# Nanobody design against a Thermoplasma PepSY domain

A phenylalanine on a strand near the target's C-terminus offered a flat, nonpolar ring, flanked in sequence by an arginine and a leucine. The target was a PepSY domain-containing protein from Thermoplasma, possibly just one domain of it, and the binder was a 125-residue nanobody. All structures and outcomes here were computed, and none was tested experimentally.

Target sequence: MERDEAISKITDDLKKRYSDLKFIGADSLKHDDTLKEYSIIVKYKVRNEDRATVYYFDESGKILRHFNL

Starting nanobody: QVQLVESGGGSVQAGGSLRLSCAASGNTSSIGTMGWFRQGPGKEREGVASILRTHGYPYYTDSVKGRFTISQDNAKNTIYLQMNSLKPEDTAMYFCAGSLPGLFGGLRPGLYTYWGRGTQVTVSS

The predicted pose of the binder on its target:
């Protein structure tokens, strides 16, 4: 999975929950060989509040879980 | 299967500094987040700082922001807590903790599986 693919999927997922989402940026897409998973941190604004969330994907690019940081 | 060993605790006067270390051994690939917790006399255990190891993302409780710095050396499977401008209210037993892989434990002790024995920090006025 590519970084831009991950960001696109995360942005779509976040927009389902927040109508006023403003994307700020993301860190590097990481791969964990033990879990066979990708992860990336995204930063964004909701109602003028800064937020960061880590998303996890399987190797097919399906969102597994996410955590607000 | 995972062991966490803290070091660097001690006694210091207010305004002083200490640096805690926590070395992880065993199956360290089974650790997602590592962090520092503390328990003062008559208080509940509270989160101090944590780091999401894969991304190097630090998180701090408000009362230590600007004074404490968490860092990691992944080659040594070790995290550190640099504690500056120490206050008497920082007096506590400090514990290192680790979560399962693929989790963000933050400052919530219930999300941590592995625990060290603790190291005492005493700050005198």
């Amino acid at each position: 999975m590519e970084r831009d693919e991950a960001i696109s999927k995360i942005t779509d997922d976040l927009k389902k929950r927040y109508s006023d989402l403003k994307f700020i940026g993301a860190d590097s897409l990481k791969h964990d060989d033990t879990l066979k998973e990708y992860s990336i941190i995204v930063k964004y604004k909701v109602r003028n509040e800064d937020r960061a969330t880590v998303y996890y994907f399987d190797e097919s690019g399906k969102i597994l879980r996410h955590f607000n940081l | 299967q995972v062991q966490l060993v803290e070091s660097g605790g001690g006694s210091v006067q207010a305004g002083g500094s200490l640096r805690l270390s926590c070395a992880a051994s065993g199956n360290t690939s089974s650790i997602g987040t590592m962090g520092w917790f503390r328990q003062g006399p008559g208080k509940e255990r509270e989160g101090v700082a944590s780091i999401l190891r894969t991304h190097g993302y630090p998180y701090y409780t408000d009362s230590v922001k600007g004074r404490f710095t968490i860092s990691q050396d992944n080659a040594k499977n070790t995290i550190y807590l640099q504690m500056n401008s120490l206050k008497p209210e920082d007096t506590a037993m400090y514990f290192c903790a680790g979560s399962l892989p693929g989790l963000f434990g933050g400052l919530r002790p219930g999300l941590y599986t592995y625990w060290g024995r603790g190291t005492q920090v005493t700050v005198s006025s």

Numbering runs sequentially along each chain, not by an antibody scheme. The nanobody initially met the target through CDR2 (L52, H55, Y57) and CDR3 (P101 to F104). Every swap was made in the nanobody, and each round was built on and compared with the baseline, the best design up to that point.

## 1. P101→A/G102→S/L103→F

In CDR3, P101 rested against target L35, the G102 backbone hydrogen-bonded to target R65, and L103 lay on target F67. The triple swap was predicted to reduce affinity sharply. The variant could not be placed reliably on the target. Changing consecutive residues may have reshaped the loop, but no single swap could be blamed.

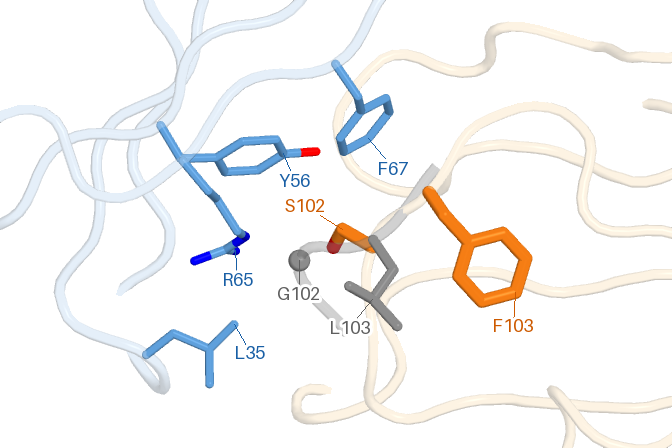
G102→S and L103→F near target L35, Y56, R65 and F67, with old side chains gray, new ones orange and target residues blue. Here and below, any dashes link polar atoms that lie close in one sampled model; the text follows the consensus of the predictions, so the two can differ.

## 2. H55→F/F104→H

H55 in CDR2 hydrogen-bonded to target D27 and S39 and nestled against K30, S39, I40 and I41, while F104 covered target F67 and L69. With both swaps, the modelled complex formed far less readily. No dependable binding mode emerged. Phenylalanine cannot make histidine's side-chain hydrogen bonds, and histidine is more polar than the ring it replaced, so either could have contributed.

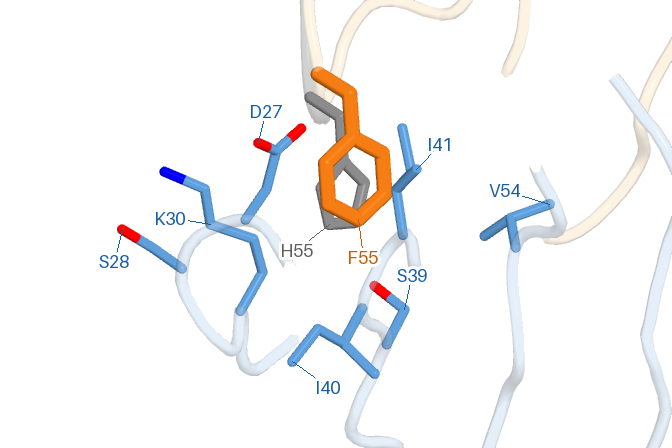
H55→F beside target D27, K30, S39, I40 and I41.

## 3. P101→F/F104→N

These swaps replaced the proline touching target L35 and the ring touching target F67 and L69. The predicted outcome for binding was a steep decline. The nanobody's position became uncertain. A small amide probably covered the nonpolar patch poorly, though the added bulk at 101 may also have mattered.

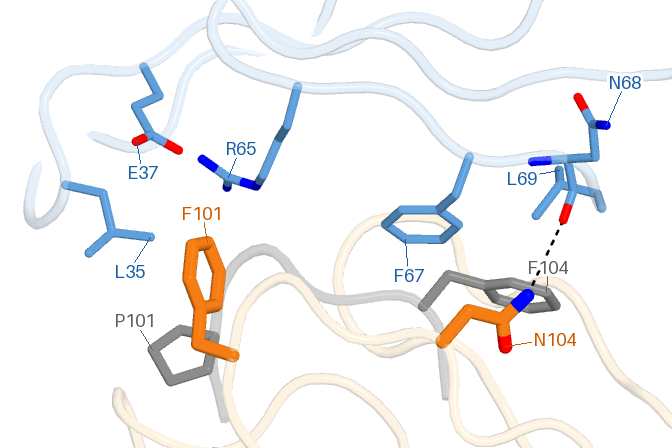
P101→F and F104→N near target L35, R65, F67 and L69.

## 4. P101→Y

Only P101, the neighbor of target L35, was changed. This swap was strongly affinity-reducing in the prediction. With no trustworthy pose, there were no contacts to explain the result. One possibility was that a broad, rigid ring fitted badly beside that leucine.

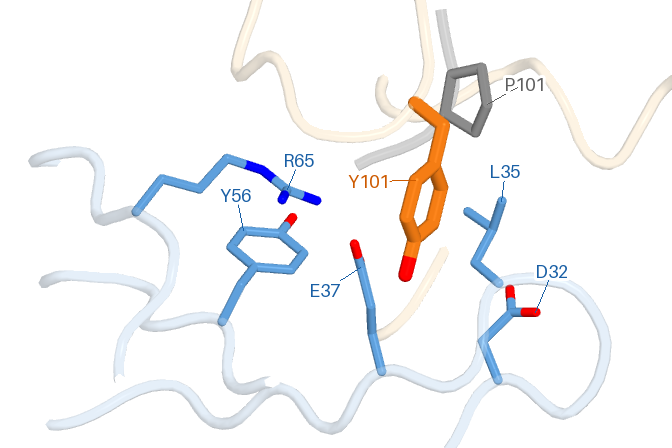
P101→Y among target D32, L35, E37, Y56 and R65.

## 5. Y57→G/G102→N/F104→P

Y57 in CDR2 leaned on target I41 and L69, G102 bonded through its backbone to target R65, and F104 met target F67 and L69. After these swaps, the complex was expected to form much less readily. No convincing arrangement was found. Both rings around target L69 had gone, and proline restricted the CDR3 backbone, leaving several plausible causes.

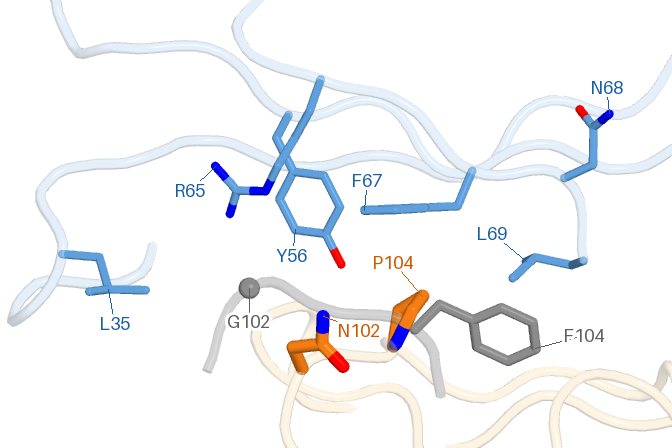
G102→N and F104→P near target R65, F67, N68 and L69.

## 6. F104→I

The ring spanning target F67 and L69 was exchanged for a branched aliphatic side chain. The result was a decline in computed binding. I104 kept F67 and reached target V54 but left L69, and nanobody L52 lost its own contact with V54. Hydrophobicity alone was apparently insufficient: the ring's shape and reach seemed to count.

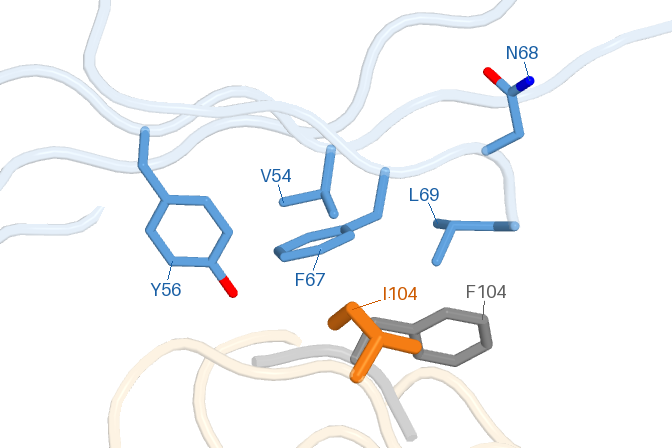
F104→I beside target V54, F67 and L69.

## 7. F104→Y/T113→V

F104 sat on target F67 and L69, whereas T113, later in CDR3, had no persistent contact with the target. Together the swaps were predicted to enhance affinity, and both entered the baseline. Y104 kept the same partners, and V113 stayed off the interface. The contacts did not explain the gain, which could have come from either swap.

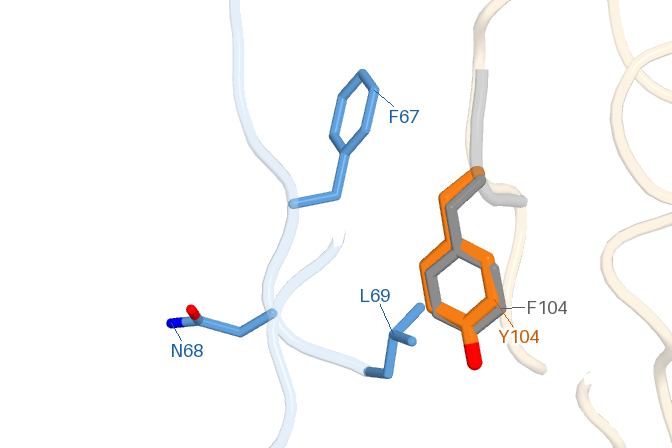
F104→Y against target F67, N68 and L69.

## 8. G102→S

G102, whose backbone hydrogen-bonded to target R65, received a small polar side chain. Upon this swap, the modelled complex formed less readily. The hydrogen bond disappeared, and S102 only grazed target R65 and F67. The bond probably depended on a close approach or a backbone conformation that glycine allows most easily.

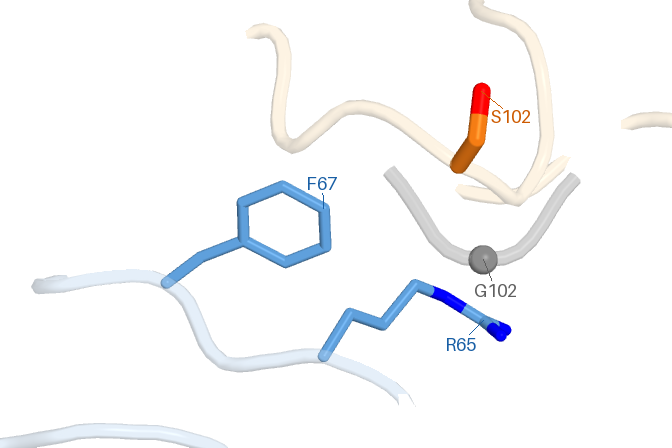
G102→S near target R65 and F67, with the old binder superimposed on the new pose.

## 9. L52→D/G102→F/Y104→K

L52 in CDR2 touched target V54, G102 bonded to target R65, and Y104 covered target F67 and L69. Predicted binding fell sharply. The variant had no reliable placement. Charges had replaced side chains facing nonpolar surface, and a ring had replaced glycine; any of these might have disrupted the fit.

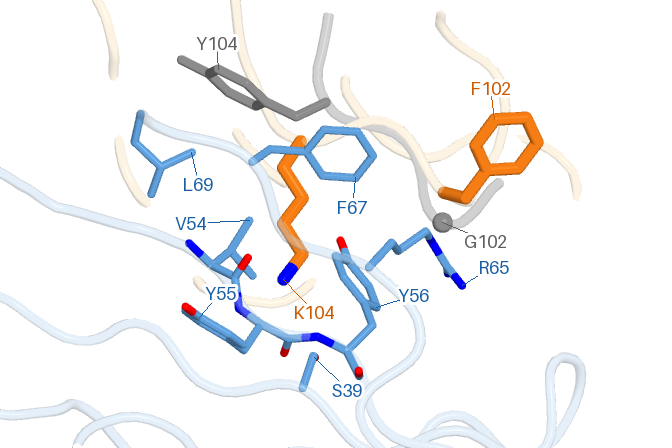
G102→F and Y104→K near target V54, R65, F67 and L69, with the variant superimposed on the earlier design's pose.

## 10. Y57→L/G102→P

In this baseline, Y57 contacted target I41, A52 and L69, and G102 retained its bond to target R65. The pair of swaps was computed to be strongly affinity-reducing. How the chains met was left unresolved. Leucine has less reach than tyrosine, and proline has far less backbone freedom than glycine, but their effects could not be separated.

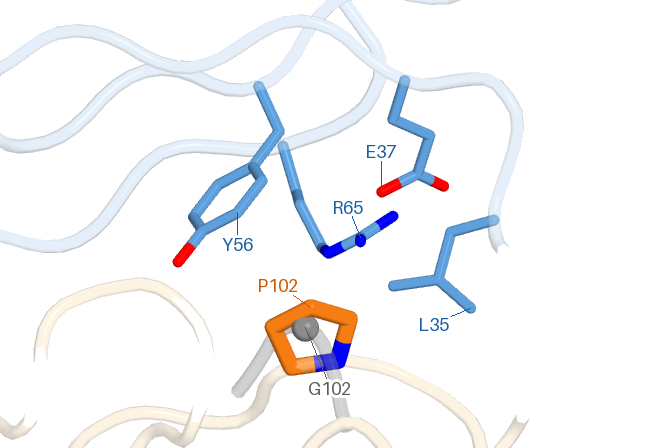
G102→P near target L35, E37, Y56 and R65.

## 11. G110→A

G110 in CDR3 made no lasting contact with the target. With alanine there, the complex was predicted to form about as readily, and the baseline kept glycine. A110 also stayed clear of the target, so the extra methyl group presumably had little to gain or disturb.

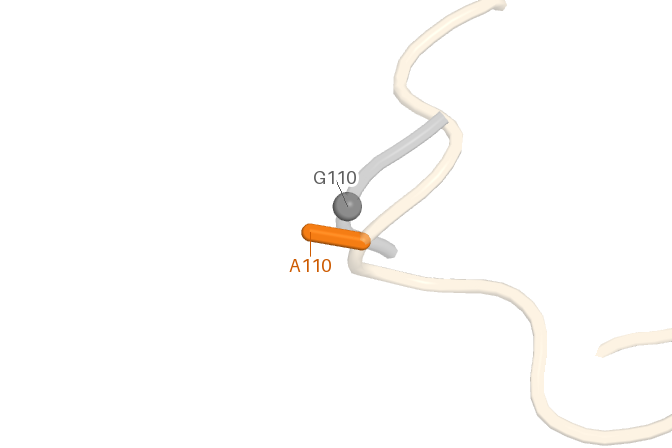
G110→A, with no target residue close enough to be drawn.

## 12. L100→P/P101→R/P109→L

Of these CDR3 residues, only P101 consistently touched the target, at L35. The predicted outcome for binding was an improvement, and all three swaps joined the baseline. R101 kept the L35 contact and added a salt bridge to target D32, while P100 and L109 remained off the interface.

Arginine's flexible stem can lie along a leucine while its charged tip reaches an aspartate, which made it a plausible contributor. However, it was not tested alone, and the proline changes may have helped shape the loop.

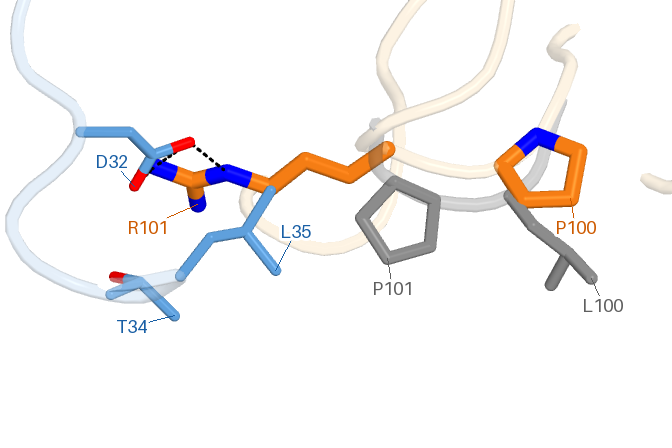
L100→P and P101→R near target D32, T34 and L35.

## 13. R101→Q/G102→W

R101 paired with target D32 and lay along L35, next to G102 and its bond to target R65. These swaps were expected to reduce affinity greatly. Q101 hydrogen-bonded to R65 instead, and W102 merely brushed R65 and F67. Nanobody L103 came off target F67, while nanobody T54 gained a hydrogen bond to target Y56. The new bonds apparently could not offset the lost salt bridge and packing.

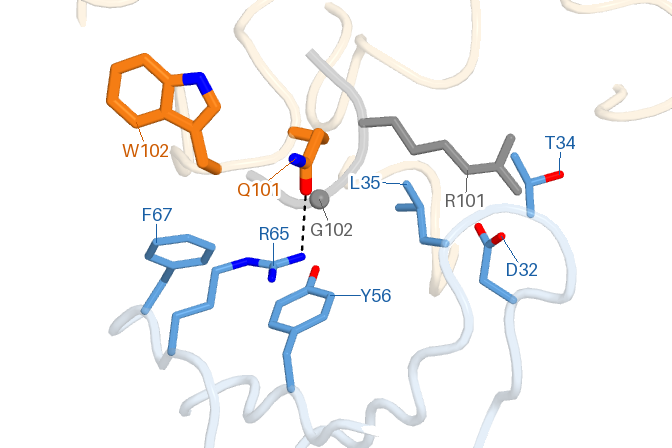
R101→Q and G102→W near target D32, L35, Y56, R65 and F67.

## 14. L52→Q

L52 supplied a nonpolar contact with target V54. With glutamine in its place, the modelled complex formed far less readily. Q52 left V54 and only skimmed target Y56. Nanobody T54 settled against target K30, but H55 lost its bond to target D27 and its packing on S39. The leucine thus seemed to help seat the rest of CDR2.

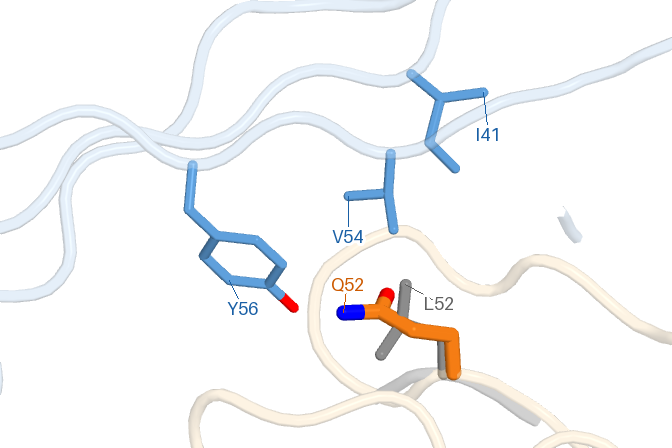
L52→Q near target I41, V54 and Y56.

## 15. H55→Q

H55 combined hydrogen bonds to target D27 and S39 with packing against K30, S39, I40 and I41. The swap brought a large decline in predicted binding. Q55 hydrogen-bonded to S39, including its backbone, but no longer to D27, and packed only on I41. An amide could evidently supply polar contacts but probably could not fill the space as the flat imidazole had.

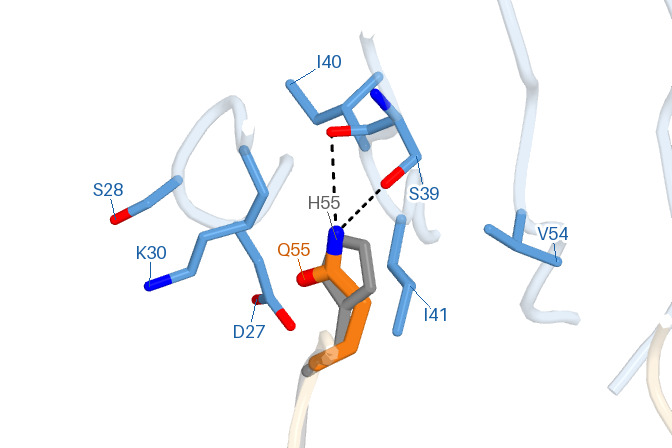
H55→Q among target D27, K30, S39, I40 and I41.

## 16. T54→L

Nanobody T54 in CDR2 made only glancing contact with target K30. The swap was affinity-enhancing in the prediction and was carried into the baseline. L54 packed against K30, probably using the lysine's hydrocarbon stem as a nonpolar surface. H55 lost its hydrogen bond to target D27, suggesting that this bond was dispensable.

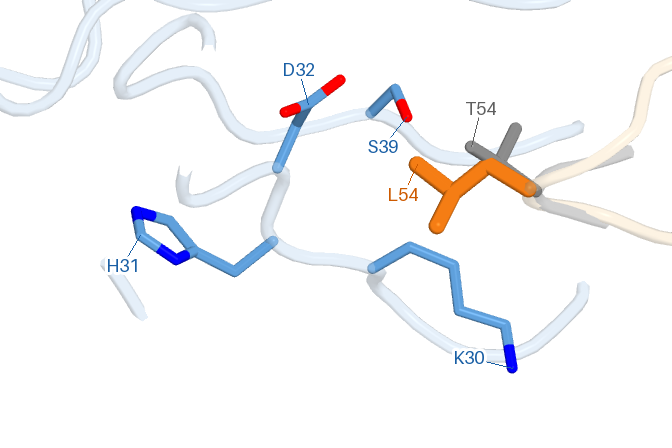
T54→L near target K30, H31, D32 and S39.

## 17. G102→P/L103→F/Y104→I

G102 bonded to target R65, L103 rested on target F67, and Y104 spanned F67 and L69. Upon these swaps, the complex was computed to form much less readily. The nanobody shifted: P102 sat on target V54 and F67, while F103 and I104 hardly reached L69.

Nanobody S29 met target L35, R53 took over target D32 from R101, and Y57 bonded to target D27. Meanwhile, L52 left target V54 and Y57 left target L69. The new contacts seemed to reflect a poorer seating rather than added grip.

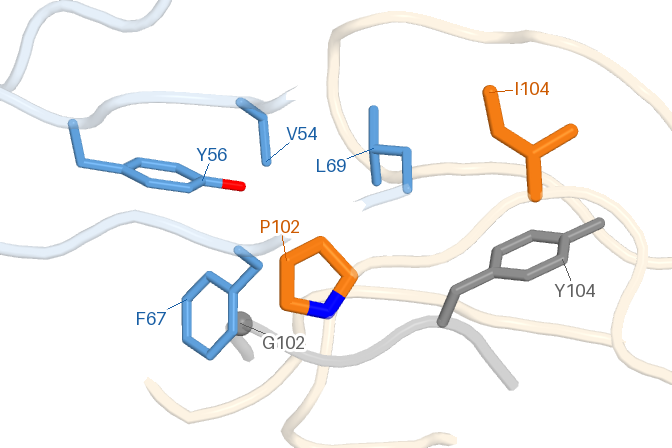
G102→P and Y104→I near target V54, Y56, F67 and L69, with the old binder superimposed on the new pose.

## 18. Y104→R

The tyrosine over target F67 and L69 was replaced by a long, charged side chain. Predicted binding dropped steeply. R104 still touched F67 and hydrogen-bonded to the backbone of target N68, but it gave up L69, and nanobody L52 lost target V54. Isoleucine had caused the same losses, suggesting that a six-membered ring here supported the surrounding packing.

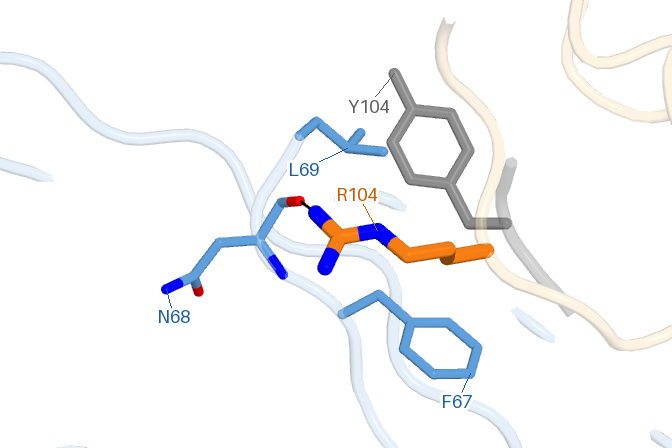
Y104→R beside target F67, N68 and L69.

## The best design

The baseline from round 16 was the best overall, with a confidently modelled interface and far better predicted binding than the start. It carried T54→L/L100→P/P101→R/F104→Y/P109→L/T113→V. In its model, R101 also touched target T34, and nanobody Y59 packed against target L69.

Final nanobody: QVQLVESGGGSVQAGGSLRLSCAASGNTSSIGTMGWFRQGPGKEREGVASILRLHGYPYYTDSVKGRFTISQDNAKNTIYLQMNSLKPEDTAMYFCAGSPRGLYGGLRLGLYVYWGRGTQVTVSS

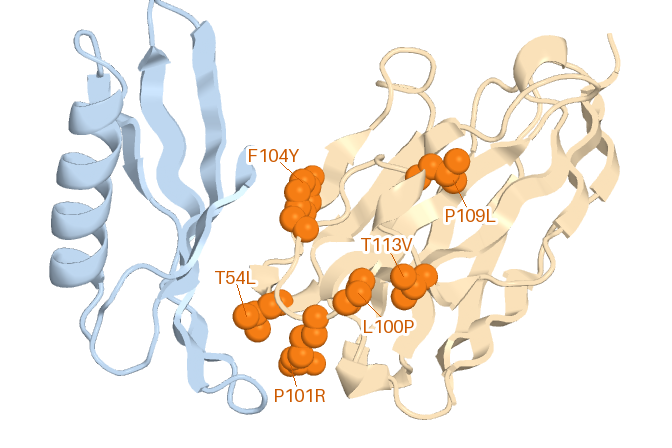
The final complex, with the target pale blue, the binder pale orange and side chains that differ from the start as orange spheres.

## What this target wants

The predictions favored broad nonpolar coverage of target F67 and L69, with phenylalanine or tyrosine at nanobody position 104. L103 and Y57 completed that coverage, although neither was changed alone. Glycine was preferred at 102, where its backbone bonded to target R65. The best design had arginine at 101, lying along target L35 and pairing with D32, though that swap arrived with others.

In CDR2, the predictions favored leucine at 52 against target V54, leucine at 54 against target K30, and histidine at 55, whose ring combined close packing near target I41 with a hydrogen bond to S39.

They argued against glutamine at 52 or 55, tyrosine at 101, even a small side chain at 102, and isoleucine or arginine at 104. Above all, they disfavored trading established packing for new hydrogen bonds.